Interviewer: What surface does the binder cover on this target, a nuclear transport factor 2 family protein from Streptomyces?

Designer: A largely hydrophobic patch where strands, helices and loops meet, with aromatic side chains on one side and a stretch of valines on the other. Every structure and binding effect we discuss is a computed prediction, not a measurement.

Interviewer: The target sequence is: MKPTHEDTVEIARVLALWGHIMDDRELGRLGEVLTEDAEWDGSVFGFEPVVGLESIASVLGADGHASAHHTTNIVVSEGPGDEARVRSKALGVVDGGTVVSVAYADDLRRTADGWRISKRVIQVK

The starting binder, a nanobody numbered sequentially along its chain, is: QVQLVESGGGLVQAGGSLRLSCAASGFISNPKAVAWYRQAPGKEREWVAAIIIVLGLKKYADSVKGRFTISRDNAKNTVYLQMNSLKPEDTAVYYCYVMADRQYWGQGTQVTVSA

A model of the two together, with the target as the first chain:
């Protein structure tokens, strides 16, 4: 679908909410930003995709993560069916001031309750 | 040149434990992920455990899940692999890997698990 300007604003809000959920470790709120069947693809790091809200929550560790999560460089484009394509950067601040950056290639789905991430592919570019 | 240096390998009896450490000899910019790989003689190198640093996402190979724990000490910038309930099948050279602006590999540390 071709997202409207209003869709683009809501999509940006969902991606920003992800950062707050991660910073606050509110993993019970992942359903506000992910679909129930969401796929998390970290194959660039050599592991199989993680599918489903509960499975994704289970692999998010309590240690070794960034202390601050920022979503930046958000570009929303047309996707298939009821979905939009979204490119963004994840910028993380880690203890001691180290900065890490990865890219996301996302599919977002328009649901009855708003936009949700249905697939997230982590990229190292 | 920045190098990864593994330590903590050695000979251990089945059922025992070892803790591997990996430290960088200098600064690594934008360390996106850290991992441990292993390679047994005559076999392909295989992924063992990883952390995606920005997320703290940890993943383990099925063969080590529940027995191995990857961790990172941000203050020391050191990556660990705690290996418990070791089996002869875990015998391999273990390599530290960091994915950053470029890829870094350690030279490896031997782990030998005797029956």
């Amino acid at each position: 679908m071709k997202p409207t300007h209003e869709d683009t604003v809501e999509i940006a809000r969902v991606l920003a909410l992800w950062g707050h959920i991660m910073d606050d470790r509110e993993l019970g709120r992942l359903g506000e930003v992910l679909t129930e069947d969401a796929e998390w693809d970290g194959s660039v790091f050599g592991f199989e995709p993680v599918v489903g809200l509960e499975s994704i929550a289970s692999v998010l560790g309590a240690d070794g993560h960034a202390s601050a999560h920022h979503t930046t460089n958000i570009v929303v484009s047309e996707g298939p069916g009821d979905e939009a394509r979204v490119r963004s950067k994840a910028l993380g601040v880690v203890d001691g001031g180290t900065v890490v950056s990865v890219a996301y290639a996302d599919d977002l789905r328009r649901t009855a309750d708003g936009w949700r991430i249905s697939k997230r592919v982590i990229q190292v570019k | 040149q920045v190098q990864l240096v593994e330590s903590g390998g050695g000979l251990v009896q089945a059922g025992g434990s070892l803790r591997l450490s990996c430290a960088a000899s200098g600064f690594i910019s934008n360390p996106k992920a850290v991992a441990w790989y292993r390679q047994a003689p005559g076999k392909e190198r295989e992924w063992v455990a990883a952390i995606i640093i920005v997320l703290g996402l940890k993943k383990y190979a099925d063969s080590v899940k529940g027995r191995f724990t990857i961790s990172r000490d941000n203050a020391k910038n050191t990556v660990y692999l705690q290996m418990n309930s070791l089996k002869p099948e875990d015998t391999a050279v273990y390599y530290c890997y960091v994915m950053a602006d470029r890829q870094y590999w350690g030279q490896g540390t031997q782990v030998t698990v005797s029956a």

Is the predicted effect of I51L on affinity positive, negative or null?

Designer: Essentially null. This CDR2 position makes no steady contact with the target as either isoleucine or leucine, so the swap probably has little to act on. The parent sequence, meaning the best design so far, keeps I51.

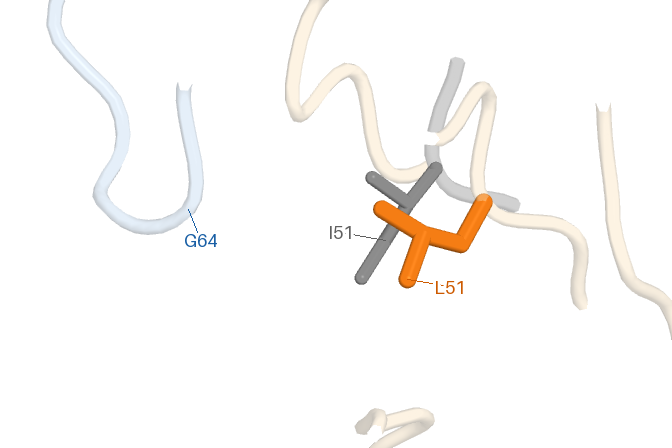
I51L near target G64, with the old side chain in gray, the new one in orange and target residues in blue. The close-ups each come from a single predicted structure, whose polar contacts are dashed; the description keeps to bonds found in a majority of the models.

Interviewer: Is P31Y a neutral change as far as binding goes?

Designer: No, it's predicted to be detrimental. In CDR1, P31 rests against target T98 and V100. The tyrosine design has no reliable pose, so its contacts are unknown. Proline is compact and restrains the backbone, and a large, more mobile residue may spoil both the fit and the loop's shape. P31 stays.

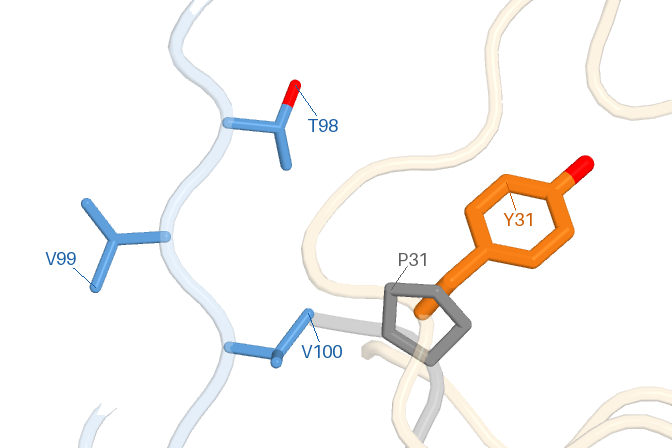
P31Y beside target T98, V99 and V100.

Interviewer: Is K58R tolerated without loss of affinity?

Designer: Yes, with predicted affinity about unchanged. K58 in CDR2 forms a salt bridge with target D63, whereas arginine hydrogen-bonds to that residue's backbone. One polar contact replaces another, apparently an even trade, and the parent sequence keeps lysine.

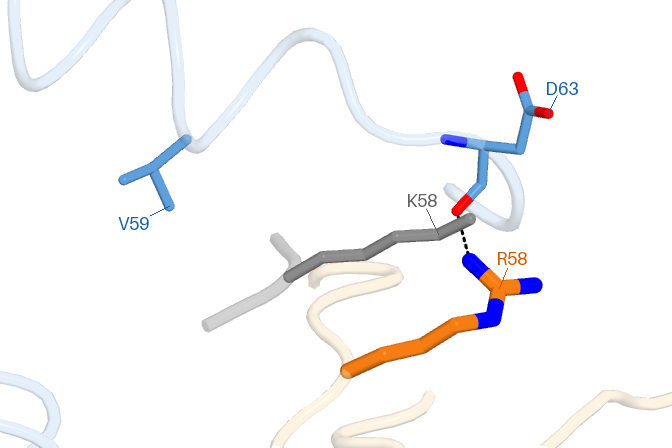
K58R with target V59 and D63.

Interviewer: If the parent sequence acquired N30I, which way would binding move?

Designer: Downward, according to the prediction. N30 in CDR1 lies against target V100 and S101 and hydrogen-bonds to the S101 backbone. Isoleucine's side chain cannot make that bond, which may be why this design has no dependable placement on the target. It is dropped.

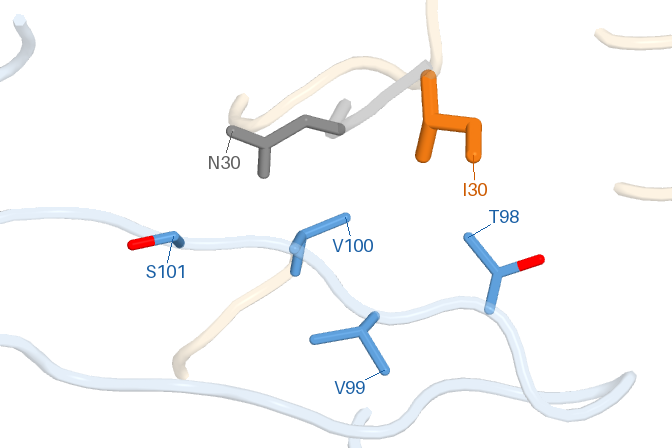
N30I alongside target T98, V99, V100 and S101.

Interviewer: Is this binder improved by G56L?

Designer: It appears not; predicted binding worsens. G56 in CDR2 only grazes target V59, G61, G64 and H65, and with leucine the pose becomes uncertain. Light contact need not mean spare room. My inference is that the loop needs glycine's small size or its backbone freedom, so G56 remains.

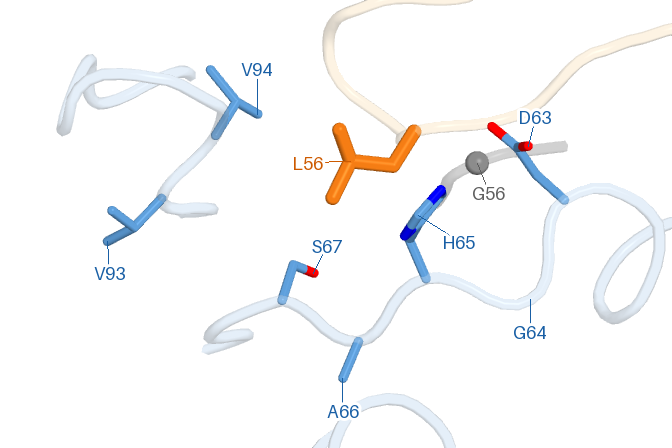
G56L near target D63, G64, H65 and A66.

Interviewer: I need a binder at least as good as the parent sequence. Does N30S clear that bar?

Designer: No, it is predicted to fall short, again without a trustworthy pose. Serine is polar, but it may be too short to reproduce asparagine's bond to the target S101 backbone. Since isoleucine also does worse, both reach and hydrogen bonding seem to matter. N30 stays.

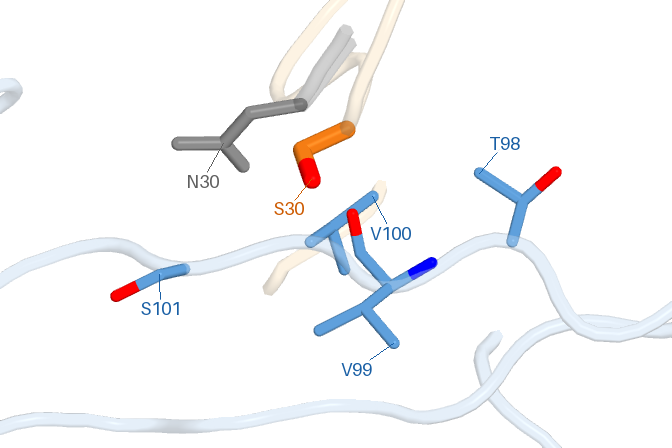
N30S, laid onto the earlier design's pose, with target T98, V99, V100 and S101.

Interviewer: What about V54M: a positive, negative or null effect on affinity?

Designer: Positive, in the prediction. V54 in CDR2 touches target V100 and V102, and its backbone hydrogen-bonds to H69. Methionine keeps both valine contacts and extends to pack against H69, A90, L91 and G92, while its backbone now bonds to the A66 backbone instead. A longer, flexible hydrophobic chain seems to fill space on the strands that valine leaves empty.

Elsewhere, binder K32 gains target F45 and binder I53 gains V94. Binder W47 loses target F47, and the salt bridge from K58 to target D63 disappears, so that bridge looks dispensable. V54M enters the parent sequence.

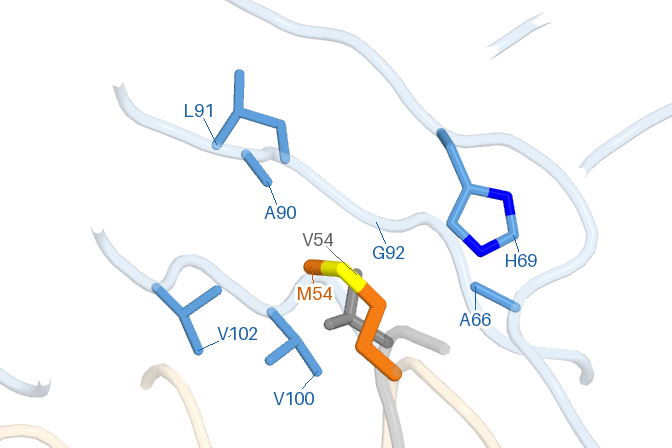
V54M among target A66, H69, A90, L91, G92, V100 and V102.

Interviewer: Would L55Q be neutral for binding?

Designer: Yes, it's predicted to be roughly neutral. L55 in CDR2 sits against target W40 and L60. Glutamine preserves both contacts and adds a hydrogen bond to Y104, but binder I53 loses target V94 and binder M54 loses V102. The bond may simply offset the lost packing. Leucine is retained.

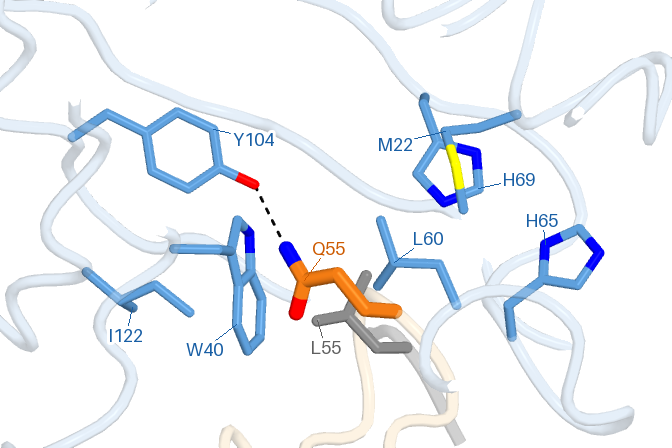
L55Q with target W40, L60 and Y104.

Interviewer: Can the binder take M99L without losing affinity?

Designer: Yes, modelled affinity hardly moves. M99 in CDR3 contacts target F45 and V124, while the shorter leucine reaches only F45. That suggests its contact with V124 contributes little. With nothing gained, M99 stays.

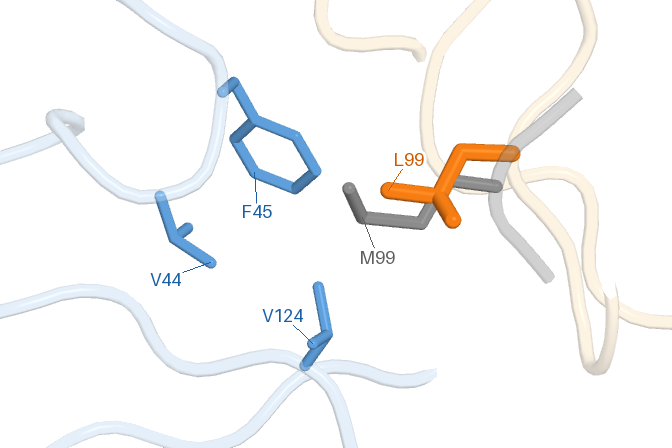
M99L near target V44, F45 and V124.

Interviewer: Suppose the parent sequence acquires L57F. Where does binding go?

Designer: Probably nowhere; the prediction stays flat. L57 in CDR2 lies against target W40, F47 and V59, and phenylalanine adds V50 and L60. Nearby, binder L55 picks up target M22, and the backbones of binder I53 and M54 bond to target A66 and H69, respectively. These extra contacts don't explain the flat result. The mutation is not carried forward.

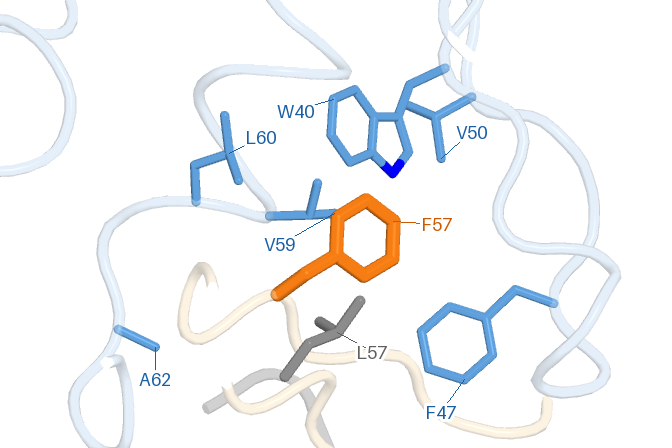
L57F among target W40, F47, V50, V59 and L60.

Interviewer: Does K32S improve the binder?

Designer: It appears not; computed binding weakens. K32 in CDR1 stretches across target F45, V102 and V124, and serine keeps only F45. Binder I53 also loses target V94, although the M54 backbone gains a bond to target H69. Lysine's long hydrocarbon stem probably serves as packing material that serine cannot supply. K32 stays.

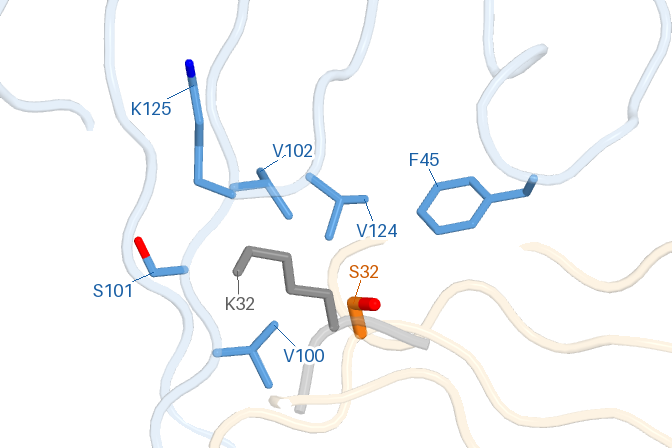
K32S with target F45, V102 and V124.

Interviewer: Does the K59V design at least match the parent sequence?

Designer: No, it is predicted to fall far short. K59 in CDR2 lies against target F47, and the valine design yields no convincing pose. A short, branched side chain may be unable to lie along that ring as lysine does, and it lacks a polar tip, but without a pose this is conjecture. The mutation is discarded.

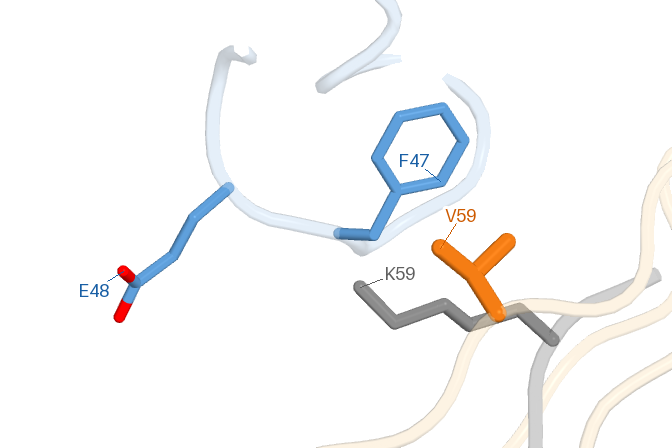
K59V beside target F47 and E48.

Interviewer: Is the effect of I52E on affinity positive, negative or null?

Designer: About null, as predicted. I52 in CDR2 touches target F45 and F47, and glutamate does too, presumably through its hydrocarbon portion. The backbones of binder I53 and M54 gain bonds to target A66 and H69, and binder L55 reaches W18, while I53 loses V94 and M54 loses V102. Those shifts may balance out, though they don't clearly explain why a charge is tolerated beside aromatic rings. The parent sequence is unchanged.

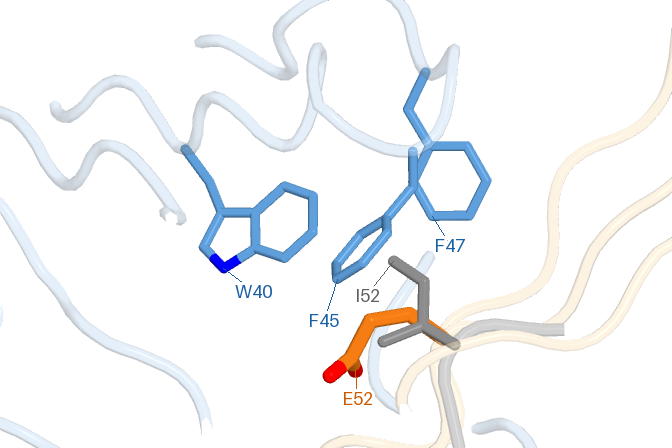
I52E with target W40, F45 and F47.

Interviewer: Is K59L neutral as far as binding goes?

Designer: No, it's predicted to be detrimental, though less so than valine. Leucine keeps lysine's contact with target F47 and adds target V59. Binder W47 regains target F47, but binder L57 trades F47 for L60, and binder K32 loses F45. Both purely hydrophobic replacements do worse, which suggests this position prefers a longer chain with a polar end. Leucine is not kept.

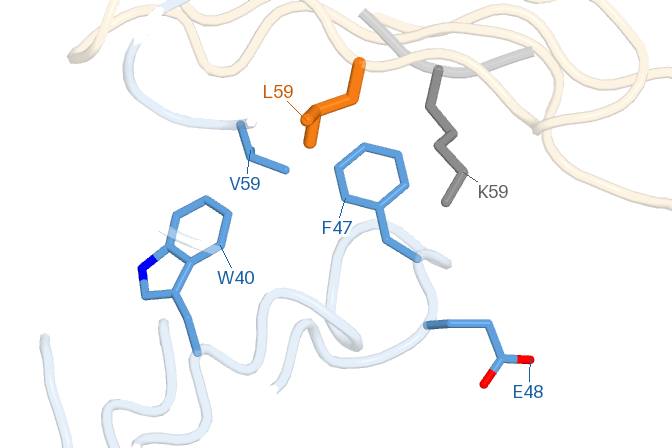
K59L near target W40, F47, E48 and V59.

Interviewer: Is L57W tolerated without loss of affinity?

Designer: Yes, and predicted affinity even improves. Tryptophan retains leucine's contacts with target W40, F47 and V59 and adds D41, G42, V50 and I122. Binder I53 loses target V94, while the I53 and M54 backbones gain bonds to target A66 and H69.

Phenylalanine also brings those bonds and reaches V50, without a predicted benefit. So the likelier cause is the larger double ring spanning toward target G42 and I122, rather than aromatic character alone. L57W joins V54M in the parent sequence.

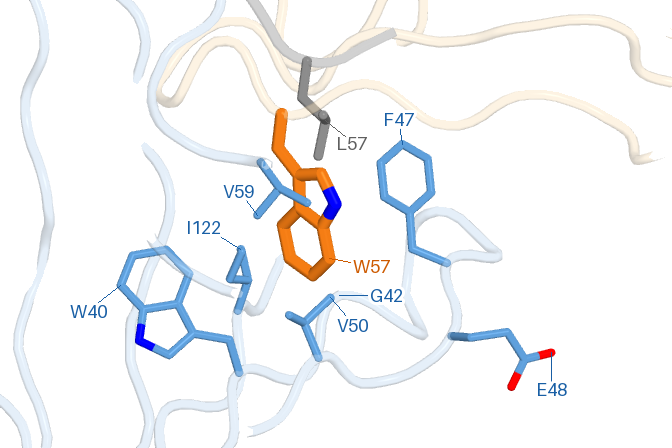
L57W among target W40, G42, F47, V50, V59 and I122.

Interviewer: If this parent sequence acquired K59Q, which direction would binding move?

Designer: Upward, the prediction says. Glutamine lies against target F47 as lysine does, and adds a hydrogen bond to the E48 backbone. Binder W47 regains target F47, and binder N30 and K32 gain hydrogen bonds to target S101. Meanwhile, K32 loses target V102 and binder I53 loses its bond to A66.

Read alongside valine and leucine, this suggests that the site suits an unbranched stem with a polar tip, and that positive charge is unnecessary. K59Q is carried forward.

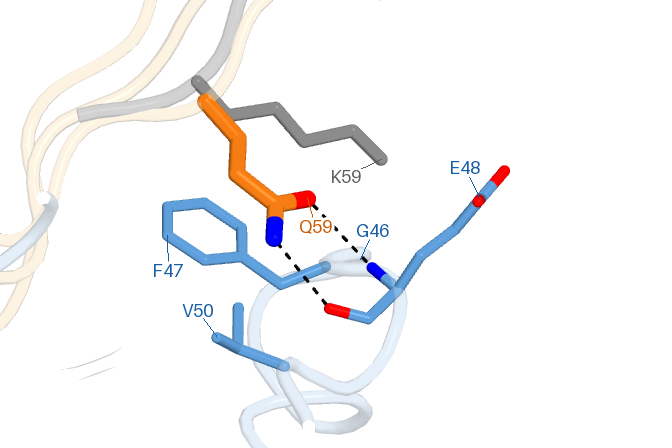
K59Q with target G46, F47, E48 and V50.

Interviewer: Is the binder improved by I52F?

Designer: It appears so, in the prediction. Phenylalanine keeps isoleucine's contacts with target F45 and F47 and reaches on to V102 and I122. Binder W47 gains target G46 and a hydrogen bond to the F45 backbone. Binder K32 trades F45 for V102, and the recently gained bonds to target S101 disappear.

Isoleucine and glutamate both touch only the aromatic pair, so the benefit plausibly comes from a ring large enough to link that pair to the strands. I52F is kept.

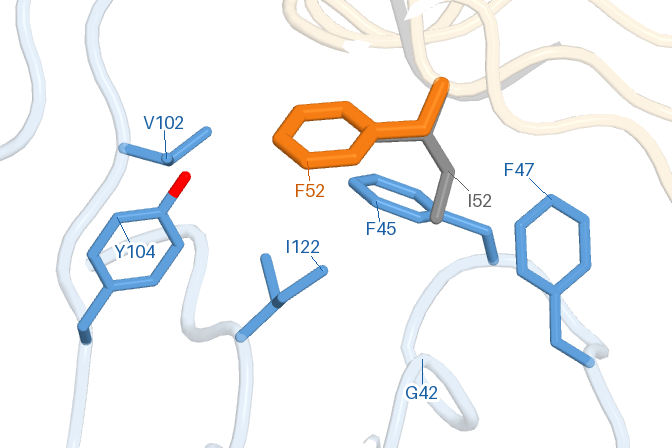
I52F among target F45, F47, V102 and I122.

Interviewer: Which design is best overall?

Designer: The one carrying I52F+V54M+L57W+K59Q. It is predicted to bind far better than the starting nanobody, and its modelled interface is confident.

Its sequence is: QVQLVESGGGLVQAGGSLRLSCAASGFISNPKAVAWYRQAPGKEREWVAAIFIMLGWKQYADSVKGRFTISRDNAKNTVYLQMNSLKPEDTAVYYCYVMADRQYWGQGTQVTVSA

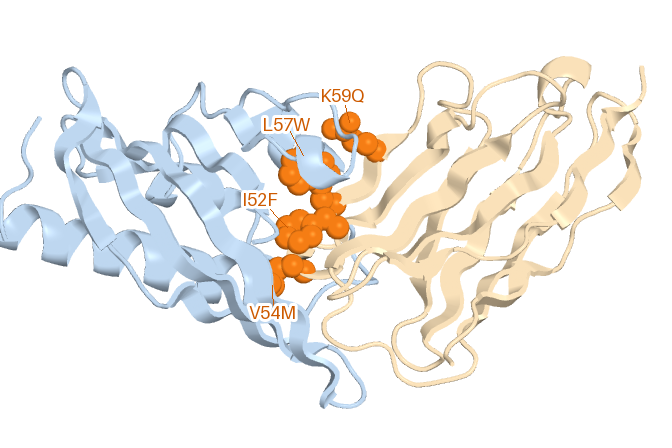
The whole final complex, with the target in pale blue, the binder in pale orange and the side chains of I52F+V54M+L57W+K59Q as orange spheres.

Interviewer: So what does this target want from a binder?

Designer: The predictions favor a CDR2 that fills the hydrophobic surface with well-sized side chains. That means phenylalanine at 52 between the target's F45, F47 and strands, methionine at 54 reaching target A90 through G92, and tryptophan at 57 spanning target W40, F47 and I122. At binder position 59, they favor glutamine, which lies along target F47 and bonds to the E48 backbone.

In CDR1, they favor keeping N30 for its bond to the target S101 backbone, compact P31 against T98 and V100, and a long side chain at 32. Binder positions 51, 55, 58 and 99 accept the substitutions examined without predicted gain. The changes to avoid are isoleucine or serine at 30, bulk at 31 or 56, shortening 32, and branched hydrophobic residues at 59.